The starting design is a 63-residue minibinder whose two helices lie against a fructose-2,6-bisphosphatase from Halobacteria. Every structure and binding change described here is a computer prediction, not an experimental observation.

Target sequence: MGTQTTLYFVRHAHSPYVPNREAERGLSEQGRRDALHVARTLTEYDIDVVVSSPYTRAVETVQEIAEAVGTAVITESGFRERTLAESHVADFEKAISRVWKDPSFSWEGGESNEVAQERGIAAVERTLERWTGEDIVIGTHGNLLTLILNYYDETYDFEFWQQLSMPDIYQVTFEKDRPSRIERIPSEGDVQR

Starting design: SPTFEELMRDLEEQLEHVEELEKDFEEALEKGASKKEIRDYMYAFSQAFEDIARTLAQMEELL

The two are predicted to dock like this:
């Protein structure tokens, strides 16, 4: 019988954009309500560990489930968002499209999708090794979540990223170090569009 | 699904955020904001107005 580890990737809930505050910007009131719905949804699973990007909006999104199961949020910097550029670029949509067209391309001061994927997968591998056989929540971000899934299944691409909800939950079941199942878990706080 | 009262509070928060962005933008301009900084604020306003529009559409659906 193989040991099964389950990762619940949670894209953070709504957070208003604030210039020069990417790591610190927290959830809106809407985001807080949606985070409570995420917690309610996930309490129906046997969550053992809560891990998150260190960015405030991700930590806040998974804080309620951590409290519900009586554990702390453990930060893992490898789950932070892909850095697009040193600062906001003109025509954000074209800038993101460019990095998705060419995995090795990066804007000045940013990460290519290839580099971001590598660090995200390294974080996944550390998580699987550290908590083998457990059920783990991972608070993270839209581009990084997509890049992690893309590593295992290339159908998780730019279009998938464009259609992600905020928040959104993806359950990934691993048999050792390879996923056997990837499923979306609908949440009451699912904000479509 | 949020209630009308919850959406009203969301709208209030969003309007306060626009006011904060406006104040911060004026201060940045006074300090000689670069073109890149100005674009960052323009993007921030655009996102804030999208949030407001979405909230208003949700409120209308409850009428």
């Amino acid at each position: 019988m193989g040991t099964q580890t389950t990762l619940y990737f949670v894209r953070h809930a709504h957070s208003p954009y604030v210039p020069n505050r990417e790591a610190e910007r927290g959830l809106s009131e809407q985001g807080r309500r949606d985070a409570l719905h995420v917690a309610r949804t996930l309490t129906e699973y046997d969550i053992d560990v809560v891990v998150s990007s260190p960015y405030t909006r991700a930590v806040e999104t998974v804080q309620e489930i951590a409290e519900a199961v009586g554990t702390a949020v453990i930060t893992e910097s490898g789950f932070r968002e892909r850095t697009l550029a040193e600062s906001h670029v003109a025509d954000f949509e074209k800038a993101i499209s460019r990095v998705w067209k060419d995995p090795s391309f990066s804007w000045e001061g940013g990460e290519s999708n290839e580099v971001a994927q590598e660090r995200g997968i390294a974080a996944v591998e550390r998580t699987l090794e550290r908590w083998t056989g457990e059920d783990i929540v991972i608070g993270t971000h839209g581009n990084l979540l997509t890049l992690i899934l893309n590593y295992y299944d290339e159908t998780y691409d730019f279009e998938f990223w464009q259609q992600l909800s905020m928040p959104d939950i993806y359950q990934v079941t691993f048999e050792k170090d390879r996923p056997s199942r990837i499923e979306r878990i609908p949440s009451e706080g699912d904000v479509q569009r | 699904s949020p209630t009308f009262e919850e959406l009203m509070r969301d709208l209030e928060e969003q309007l306060e955020h626009v006011e904060e962005l406006e104040k911060d933008f004026e201060e940045a301009l006074e300090k000689g904001a670069s073109k890149k900084e100005i674009r960052d604020y323009m993007y921030a306003f655009s996102q804030a107005f999208e949030d407001i529009a979405r909230t208003l559409a949700q409120m209308e659906e409850l009428l």

On the binder's first helix, Glu6 and Asp10 form salt bridges with the target's Arg33, Glu13 rests against the target's Ser28 and Glu29, and His17 meets a target loop at Pro16 and Tyr17. On the second helix, Asp40, Tyr41, Tyr43 and Ala44 gather around the target's Tyr17, Pro19 and His88, while Asp51 hydrogen-bonds to the target's His14.

Each design mutates the best binder so far, called the incumbent, and is compared with it. Mutated residues always belong to the binder.

## Design 1

Problem: His17 touches the target's Pro16 and hydrogen-bonds to its Tyr17 backbone; Glu20 has no lasting partner. Is His17Leu/Glu20Lys predicted to weaken or strengthen the grip?

Solution: It weakens it greatly, leaving no reliable bound arrangement. A lysine near the target's Arg21 may be repelled, though the two mutations are not tested separately.

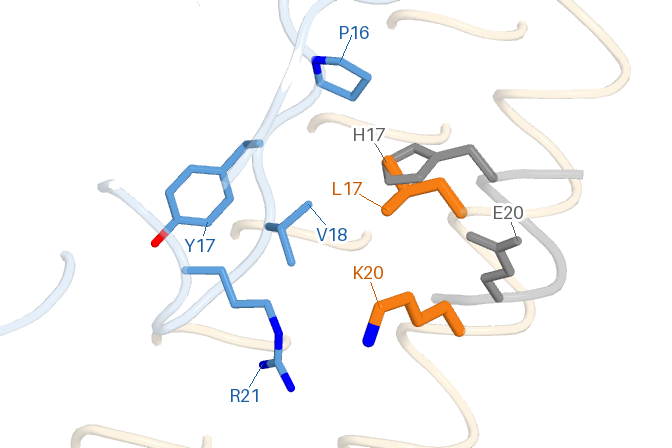
His17Leu/Glu20Lys beside the target's Pro16, Tyr17, Val18 and Arg21, with old side chains gray, new ones orange and target residues blue. Dashes in these pictures mark polar contacts in a single prediction; the description keeps to bonds found in a majority of the models.

## Design 2

Problem: Glu6 pairs with the target's Arg33, and Leu21, Tyr43 and Ala44 all touch its Tyr17, Leu21 only lightly. After Glu6Asp/Leu21Phe/Tyr43Phe/Ala44Ser, does predicted binding go down?

Solution: Yes, steeply, and the binder cannot be placed with confidence. A shorter acid may reach the arginine poorly, and serine adds polarity at a packed spot.

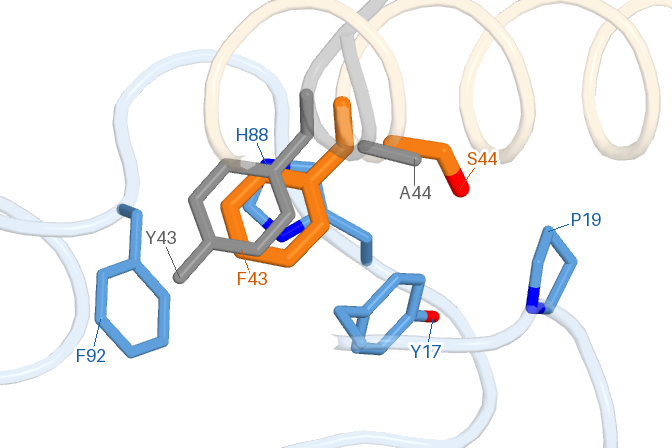
Tyr43Phe/Ala44Ser with the target's Tyr17, Pro19, His88 and Phe92.

## Design 3

Problem: Asp10 pairs with the target's Arg33 but lies near its acidic Glu29; Leu21 grazes the target's Tyr17 and Pro19. Asp10Gln/Leu21Met: predicted gain, loss, or wash?

Solution: A large loss. Gln10 hydrogen-bonds to the target's Arg33 and touches its Glu29 and Gln30, while Met21 only brushes its Tyr17. The binder's Arg9 picks up the target's Glu29, but Glu6 loses its salt bridge. Giving up both ion pairs to Arg33 probably outweighs the relief from repulsion.

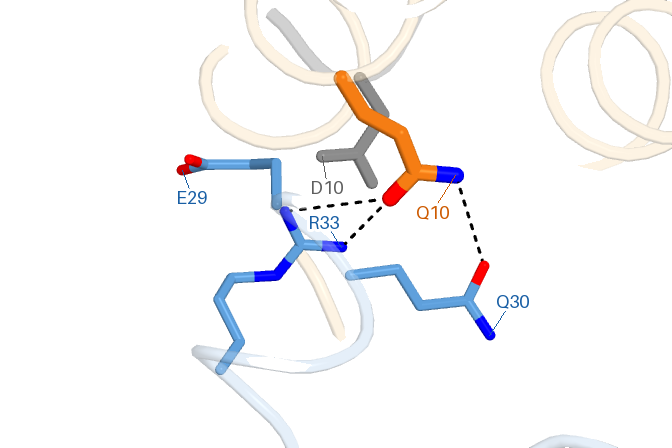
Asp10Gln with the target's Glu29, Gln30 and Arg33.

## Design 4

Problem: Pro2, ahead of the first helix, skims the target's Arg33, and Tyr41 leans on its Pro19. Does Pro2Gln/Tyr41Phe loosen or tighten the modelled grip?

Solution: It loosens it. Phe41 still leans on the proline, and Gln2 skims the target's Gln30 and Arg33. These nearly unchanged contacts do not explain the drop.

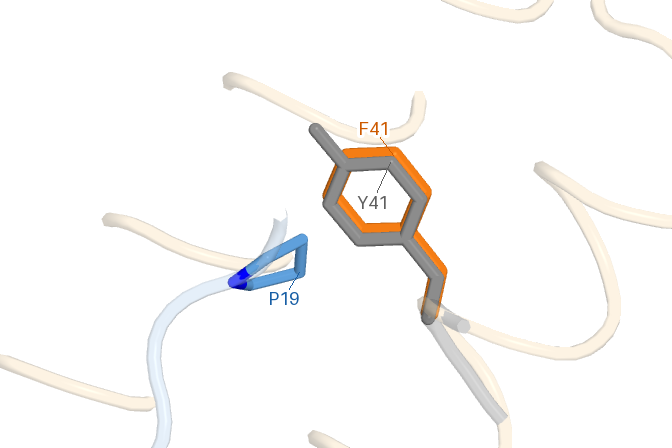
Tyr41Phe beside the target's Pro19.

## Design 5

Problem: His17 meets the target's Pro16 and Tyr17 backbone, while Glu20, Asp24 and Leu62 have no regular partners. Does computed binding fall with His17Leu/Glu20Met/Asp24Glu/Leu62Lys?

Solution: No, it rises, and this design becomes the incumbent. Leu17 gives up the hydrogen bond but stays on the target's Pro16, Met20 covers its Val18, and the longer Glu24 reaches its Arg21. Lys62 stays clear of the target, while the binder's Lys36 gains a salt bridge to the target's Glu86.

Nonpolar side chains plausibly suit this proline and valine, though no single mutation can claim the gain. His17Leu also appears in Design 1, so that loss is unlikely to come from leucine alone.

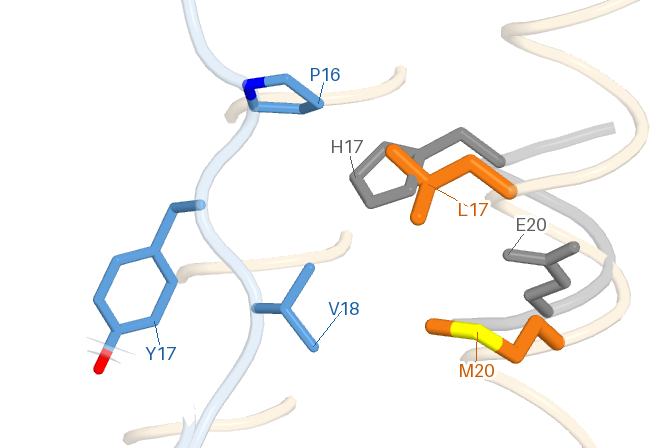
His17Leu/Glu20Met with the target's Pro16, Tyr17 and Val18.

## Design 6

Problem: Glu6 lies along the target's Arg33 and pairs with its charge; Arg54 sits near the target's like-charged Arg193. Is Glu6Phe/Arg54Tyr a computed gain, loss, or wash?

Solution: A heavy loss. Phe6 still lies against the arginine but cannot form a salt bridge, which is the likely cost. Tyr54 makes only glancing contact with the target's Arg193.

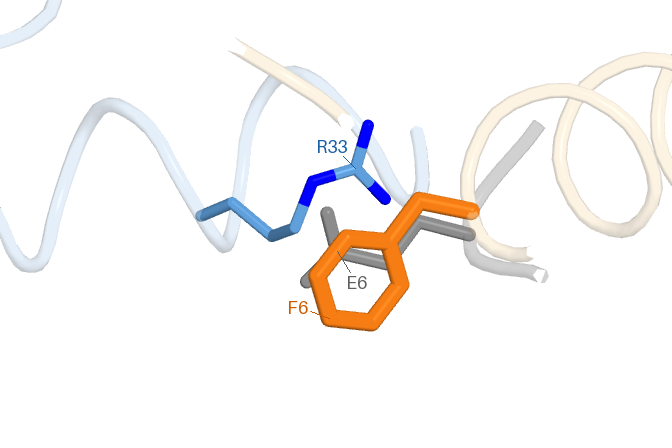
Glu6Phe beside the target's Arg33.

## Design 7

Problem: Asp10, Glu13 and Lys36 pair with the target's Arg33, Arg32 and Glu86 respectively, and Tyr41 rests on its Pro19. Should we expect Asp10Gln/Glu13Lys/Lys36Arg/Tyr41Phe to weaken or strengthen the hold?

Solution: It weakens it sharply. All three salt bridges go, as does Glu6's contact with the target's Arg33. Gln10 hydrogen-bonds to that arginine, Lys13 touches the target's Glu29, and Arg36 hydrogen-bonds to its Ser87. Phe41 stays on the proline, and Tyr43 adds the target's Phe92. Stripping acids from beside two arginines probably dominates.

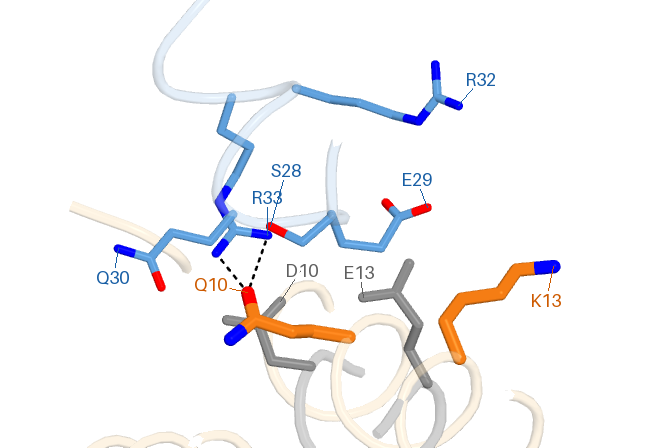
Asp10Gln/Glu13Lys with the target's Ser28, Glu29, Gln30, Arg32 and Arg33.

## Design 8

Problem: Ala28 makes no consistent target contact, and Arg54 is close to the target's Arg193. After Ala28Val/Arg54Tyr, is binding predicted to decline?

Solution: No, it stays about level, and the incumbent stands. Val28 finds no partner, Tyr54 settles on the target's Val191, and Met20 slips off its Val18. Since Arg54Tyr appears tolerated here, Glu6Phe is the likelier cause of the loss in Design 6.

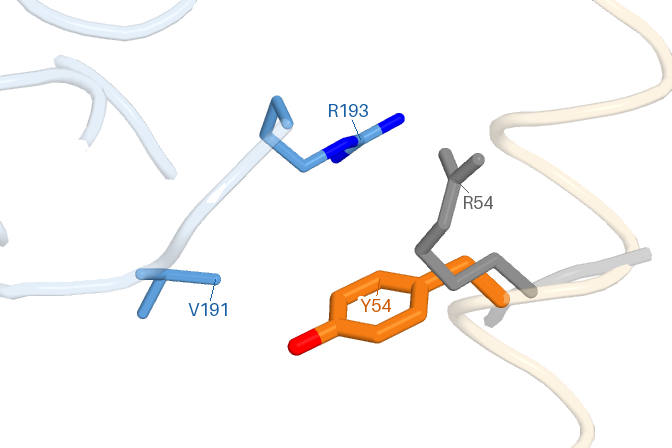
Arg54Tyr with the target's Val191 and Arg193.

## Design 9

Problem: Met20 covers the target's Val18, whereas Glu26, Glu50 and Lys62 lack stable partners. A quick check on Met20Glu/Glu26Ala/Glu50Lys/Lys62Leu: predicted gain, loss, or wash?

Solution: A loss. None of the new residues holds a target contact. Glutamate is probably a poor neighbour for valine, but Design 8 loses that contact without evident cost, so the other mutations may contribute.

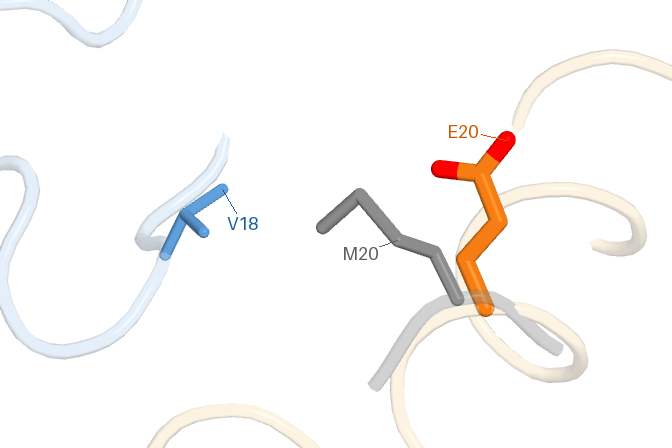
Met20Glu beside the target's Val18.

## Design 10

Problem: Glu6 and Asp10 share the target's Arg33, Tyr41 touches its Pro19, and Tyr43 meets its Tyr17 and His88. Does Glu6Lys/Asp10Lys/Tyr41Glu/Tyr43His make the modelled grip weaker or stronger?

Solution: Far weaker, with no dependable placement. Two lysines facing an arginine would turn attraction into repulsion, and replacing both tyrosines probably reduces packing as well.

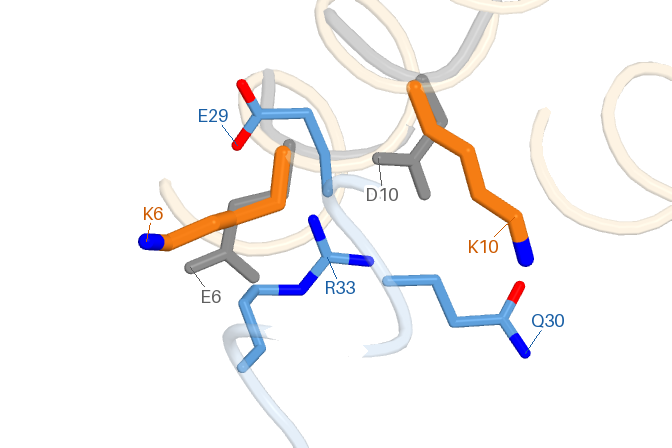
Glu6Lys/Asp10Lys, overlaid on the incumbent's pose, with the target's Glu29, Gln30 and Arg33.

## Design 11

Problem: Pro2 grazes the target's Arg33, Glu24 pairs with its Arg21, Tyr43 meets its Tyr17 and His88, and Gln47 has no settled partner. Does predicted binding drop with Pro2Gly/Glu24Ser/Tyr43Phe/Gln47Leu?

Solution: Yes, it drops. Phe43 keeps its neighbours and adds the target's Phe92, and Leu47 reaches the target's Tyr17, but Gly2 and Ser24 lose contact. The extra packing may not repay the missing salt bridge.

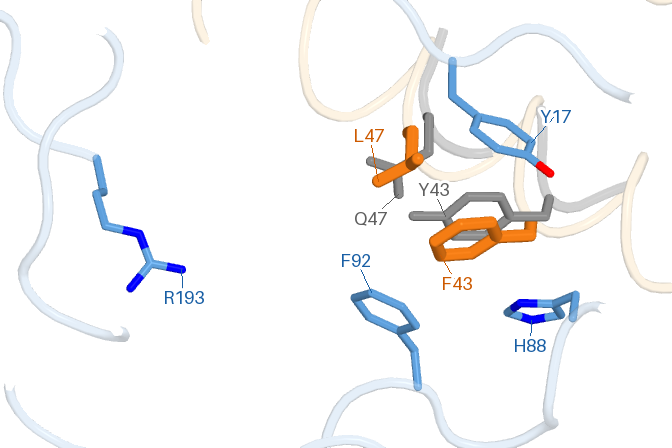
Tyr43Phe/Gln47Leu with the target's Tyr17, His88, Phe92 and Arg193.

## Design 12

Problem: Glu6 pairs with the target's Arg33, Asp40 and Tyr41 press on its Pro19, and Gln47 is unengaged. Glu6Asp/Asp40Asn/Tyr41Leu/Gln47Ile: gain, loss, or wash in the prediction?

Solution: A large loss. Asp6 touches the arginine without a salt bridge, suggesting that length matters as well as charge. Asn40 trades the proline for a hydrogen bond to the target's His88 backbone, while Leu41 and Ile47 only brush its Pro19 and Tyr17 respectively. Leu17 and Lys36 also pull away from the target's Pro16 and Ser87, so the damage looks widespread.

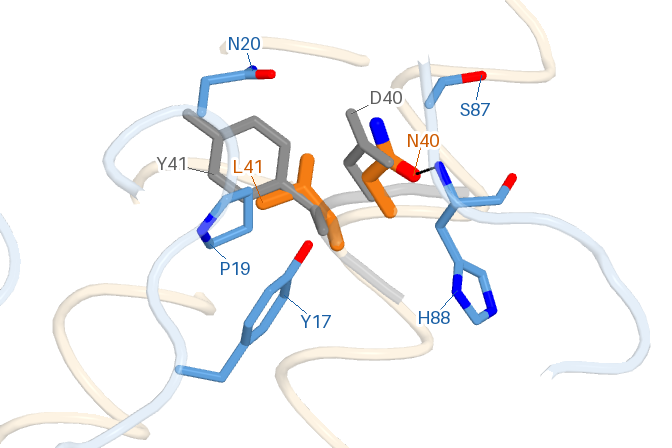
Asp40Asn/Tyr41Leu with the target's Tyr17, Pro19, Asn20, Ser87 and His88.

## Design 13

Problem: Glu13 hydrogen-bonds to the target's Glu29 backbone and pairs with its Arg32; Leu17, Glu24 and Tyr41 meet its Pro16, Arg21 and Pro19 respectively. Is Glu13Leu/Leu17Glu/Glu24Ile/Tyr41Leu expected to weaken or strengthen binding?

Solution: It weakens it severely, and no convincing complex emerges. Nonpolar side chains replace two acids that face arginines, while an acid lands beside a proline. Any of these mismatches could contribute.

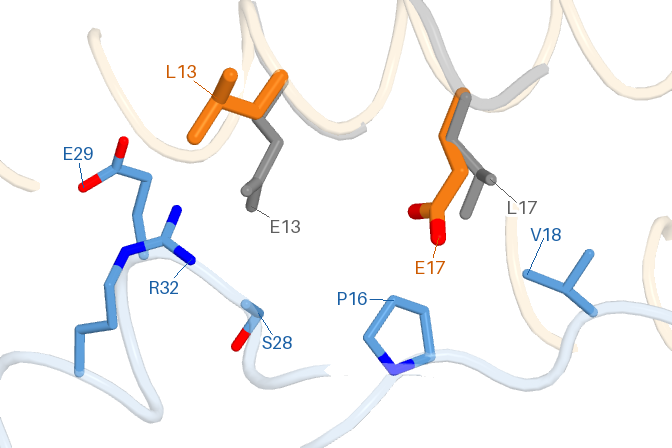
Glu13Leu/Leu17Glu, overlaid on the incumbent's pose, with the target's Pro16, Val18, Ser28, Glu29 and Arg32.

## Design 14

Problem: Neither Met8 on the first helix nor Arg39 on the second keeps a contact with the target. After Met8Glu/Arg39Ala, does computed binding go down?

Solution: No, it goes up, making this the new incumbent. Glu8 has no partner, and Ala39 lightly touches the target's His88 and Ala90. Tyr43 gains the target's Phe92, while Lys36 loses its salt bridge to the target's Glu86. A small residue at 39 may let the helix settle closer, and added negative charge may suit the arginine-rich site, but neither mutation is isolated.

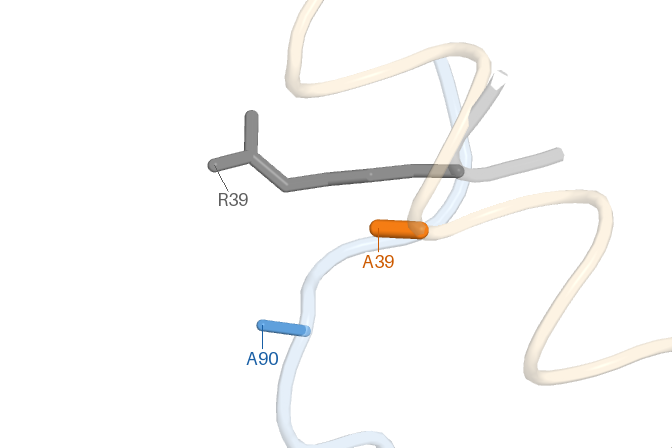
Arg39Ala beside the target's Ala90.

## Design 15

Problem: Glu13 engages the target's Ser28, Glu29 and Arg32, and Ala44 nestles against its Tyr17 and Pro19. Is Glu13Asp/Ala44Glu a modelled gain, loss, or wash?

Solution: A major loss, leaving the binder's position uncertain. Aspartate may be too short to reproduce Glu13's polar contacts, and glutamate probably crowds the space that Ala44 fills.

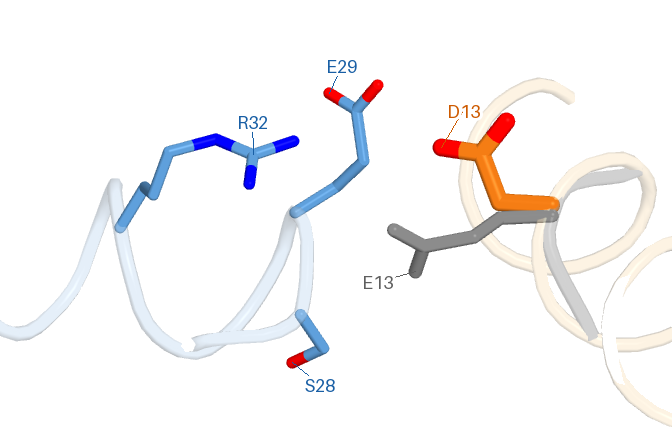
Glu13Asp, overlaid on the incumbent's pose, with the target's Ser28, Glu29 and Arg32.

## Design 16

Problem: Leu17 rests on the target's Pro16, Glu24 pairs with its Arg21, Ala39 skims its His88 and Ala90, and Glu30 has no partner. Does Leu17Asn/Glu24Asp/Glu30Lys/Ala39Ile loosen or tighten the predicted grip?

Solution: It loosens it. Ile39 sits against the target's Ala90 and Lys30 stays unengaged, but Asn17 hardly reaches the proline, Asp24 loses the arginine, and Met20 leaves the target's Val18. The first helix seems to release this loop.

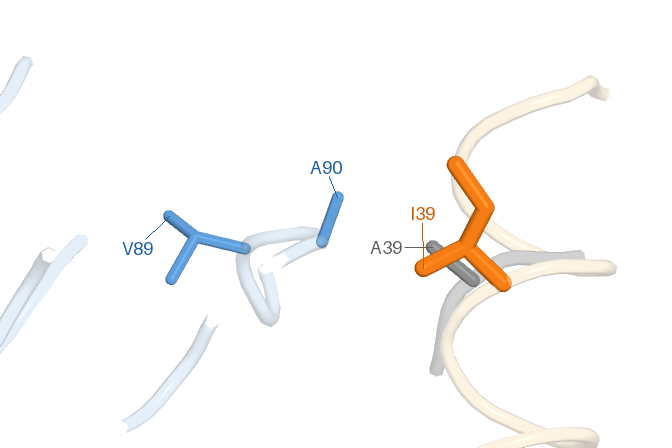
Ala39Ile with the target's Val89 and Ala90.

## Design 17

Problem: Glu13 bonds to the target's Glu29 backbone and Arg32, while Tyr43 lies among its Tyr17, His88 and Phe92. With Glu13Ile/Tyr43Pro, does modelled binding fall?

Solution: Yes, a long way, and no trustworthy pose remains. Isoleucine can make neither polar bond, and proline removes an aromatic ring while probably distorting the second helix.

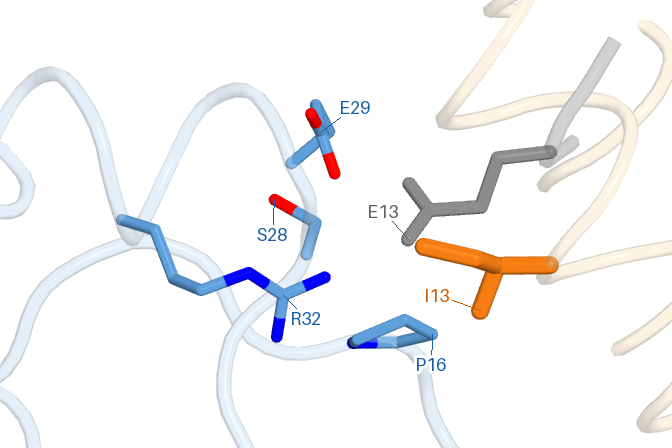
Glu13Ile with the target's Pro16, Ser28, Glu29 and Arg32.

## The overall best

Design 14 is the best, carrying His17Leu/Glu20Met/Asp24Glu/Leu62Lys from Design 5 together with Met8Glu/Arg39Ala. It is predicted to bind far better than the start, with a confidently modelled interface.

Final design: SPTFEELERDLEEQLELVEMLEKEFEEALEKGASKKEIADYMYAFSQAFEDIARTLAQMEEKL

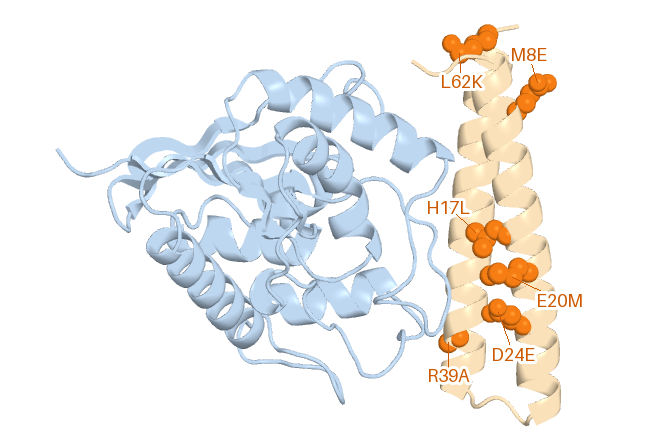
The whole final complex, with the target pale blue, the binder pale orange and side chains that differ from the start as orange spheres.

## What this target wants

Every design changes several residues, so these preferences are inferences. The predictions favor acids along the binder's first helix: Glu6 and Asp10 for the target's Arg33, Glu13 for its Arg32 and Glu29 backbone, and Glu24 for its Arg21. Between them, nonpolar Leu17 and Met20 suit the target's Pro16 and Val18.

On the second helix, they favor keeping Tyr41 on the target's Pro19, Tyr43 among its Tyr17, His88 and Phe92, and a small Ala44 against its Tyr17 and Pro19. Asp40 ends up hydrogen-bonded to the target's Tyr17, with Ala39 an acceptable neighbour. Asp51 keeps its hydrogen bond to the target's His14, though it is never varied.

The predictions argue against neutralizing or reversing the acids that face arginines, shortening Glu6, Glu13 or Glu24 to aspartate, placing charge at binder positions 17, 20 or 44, and putting proline into the second helix.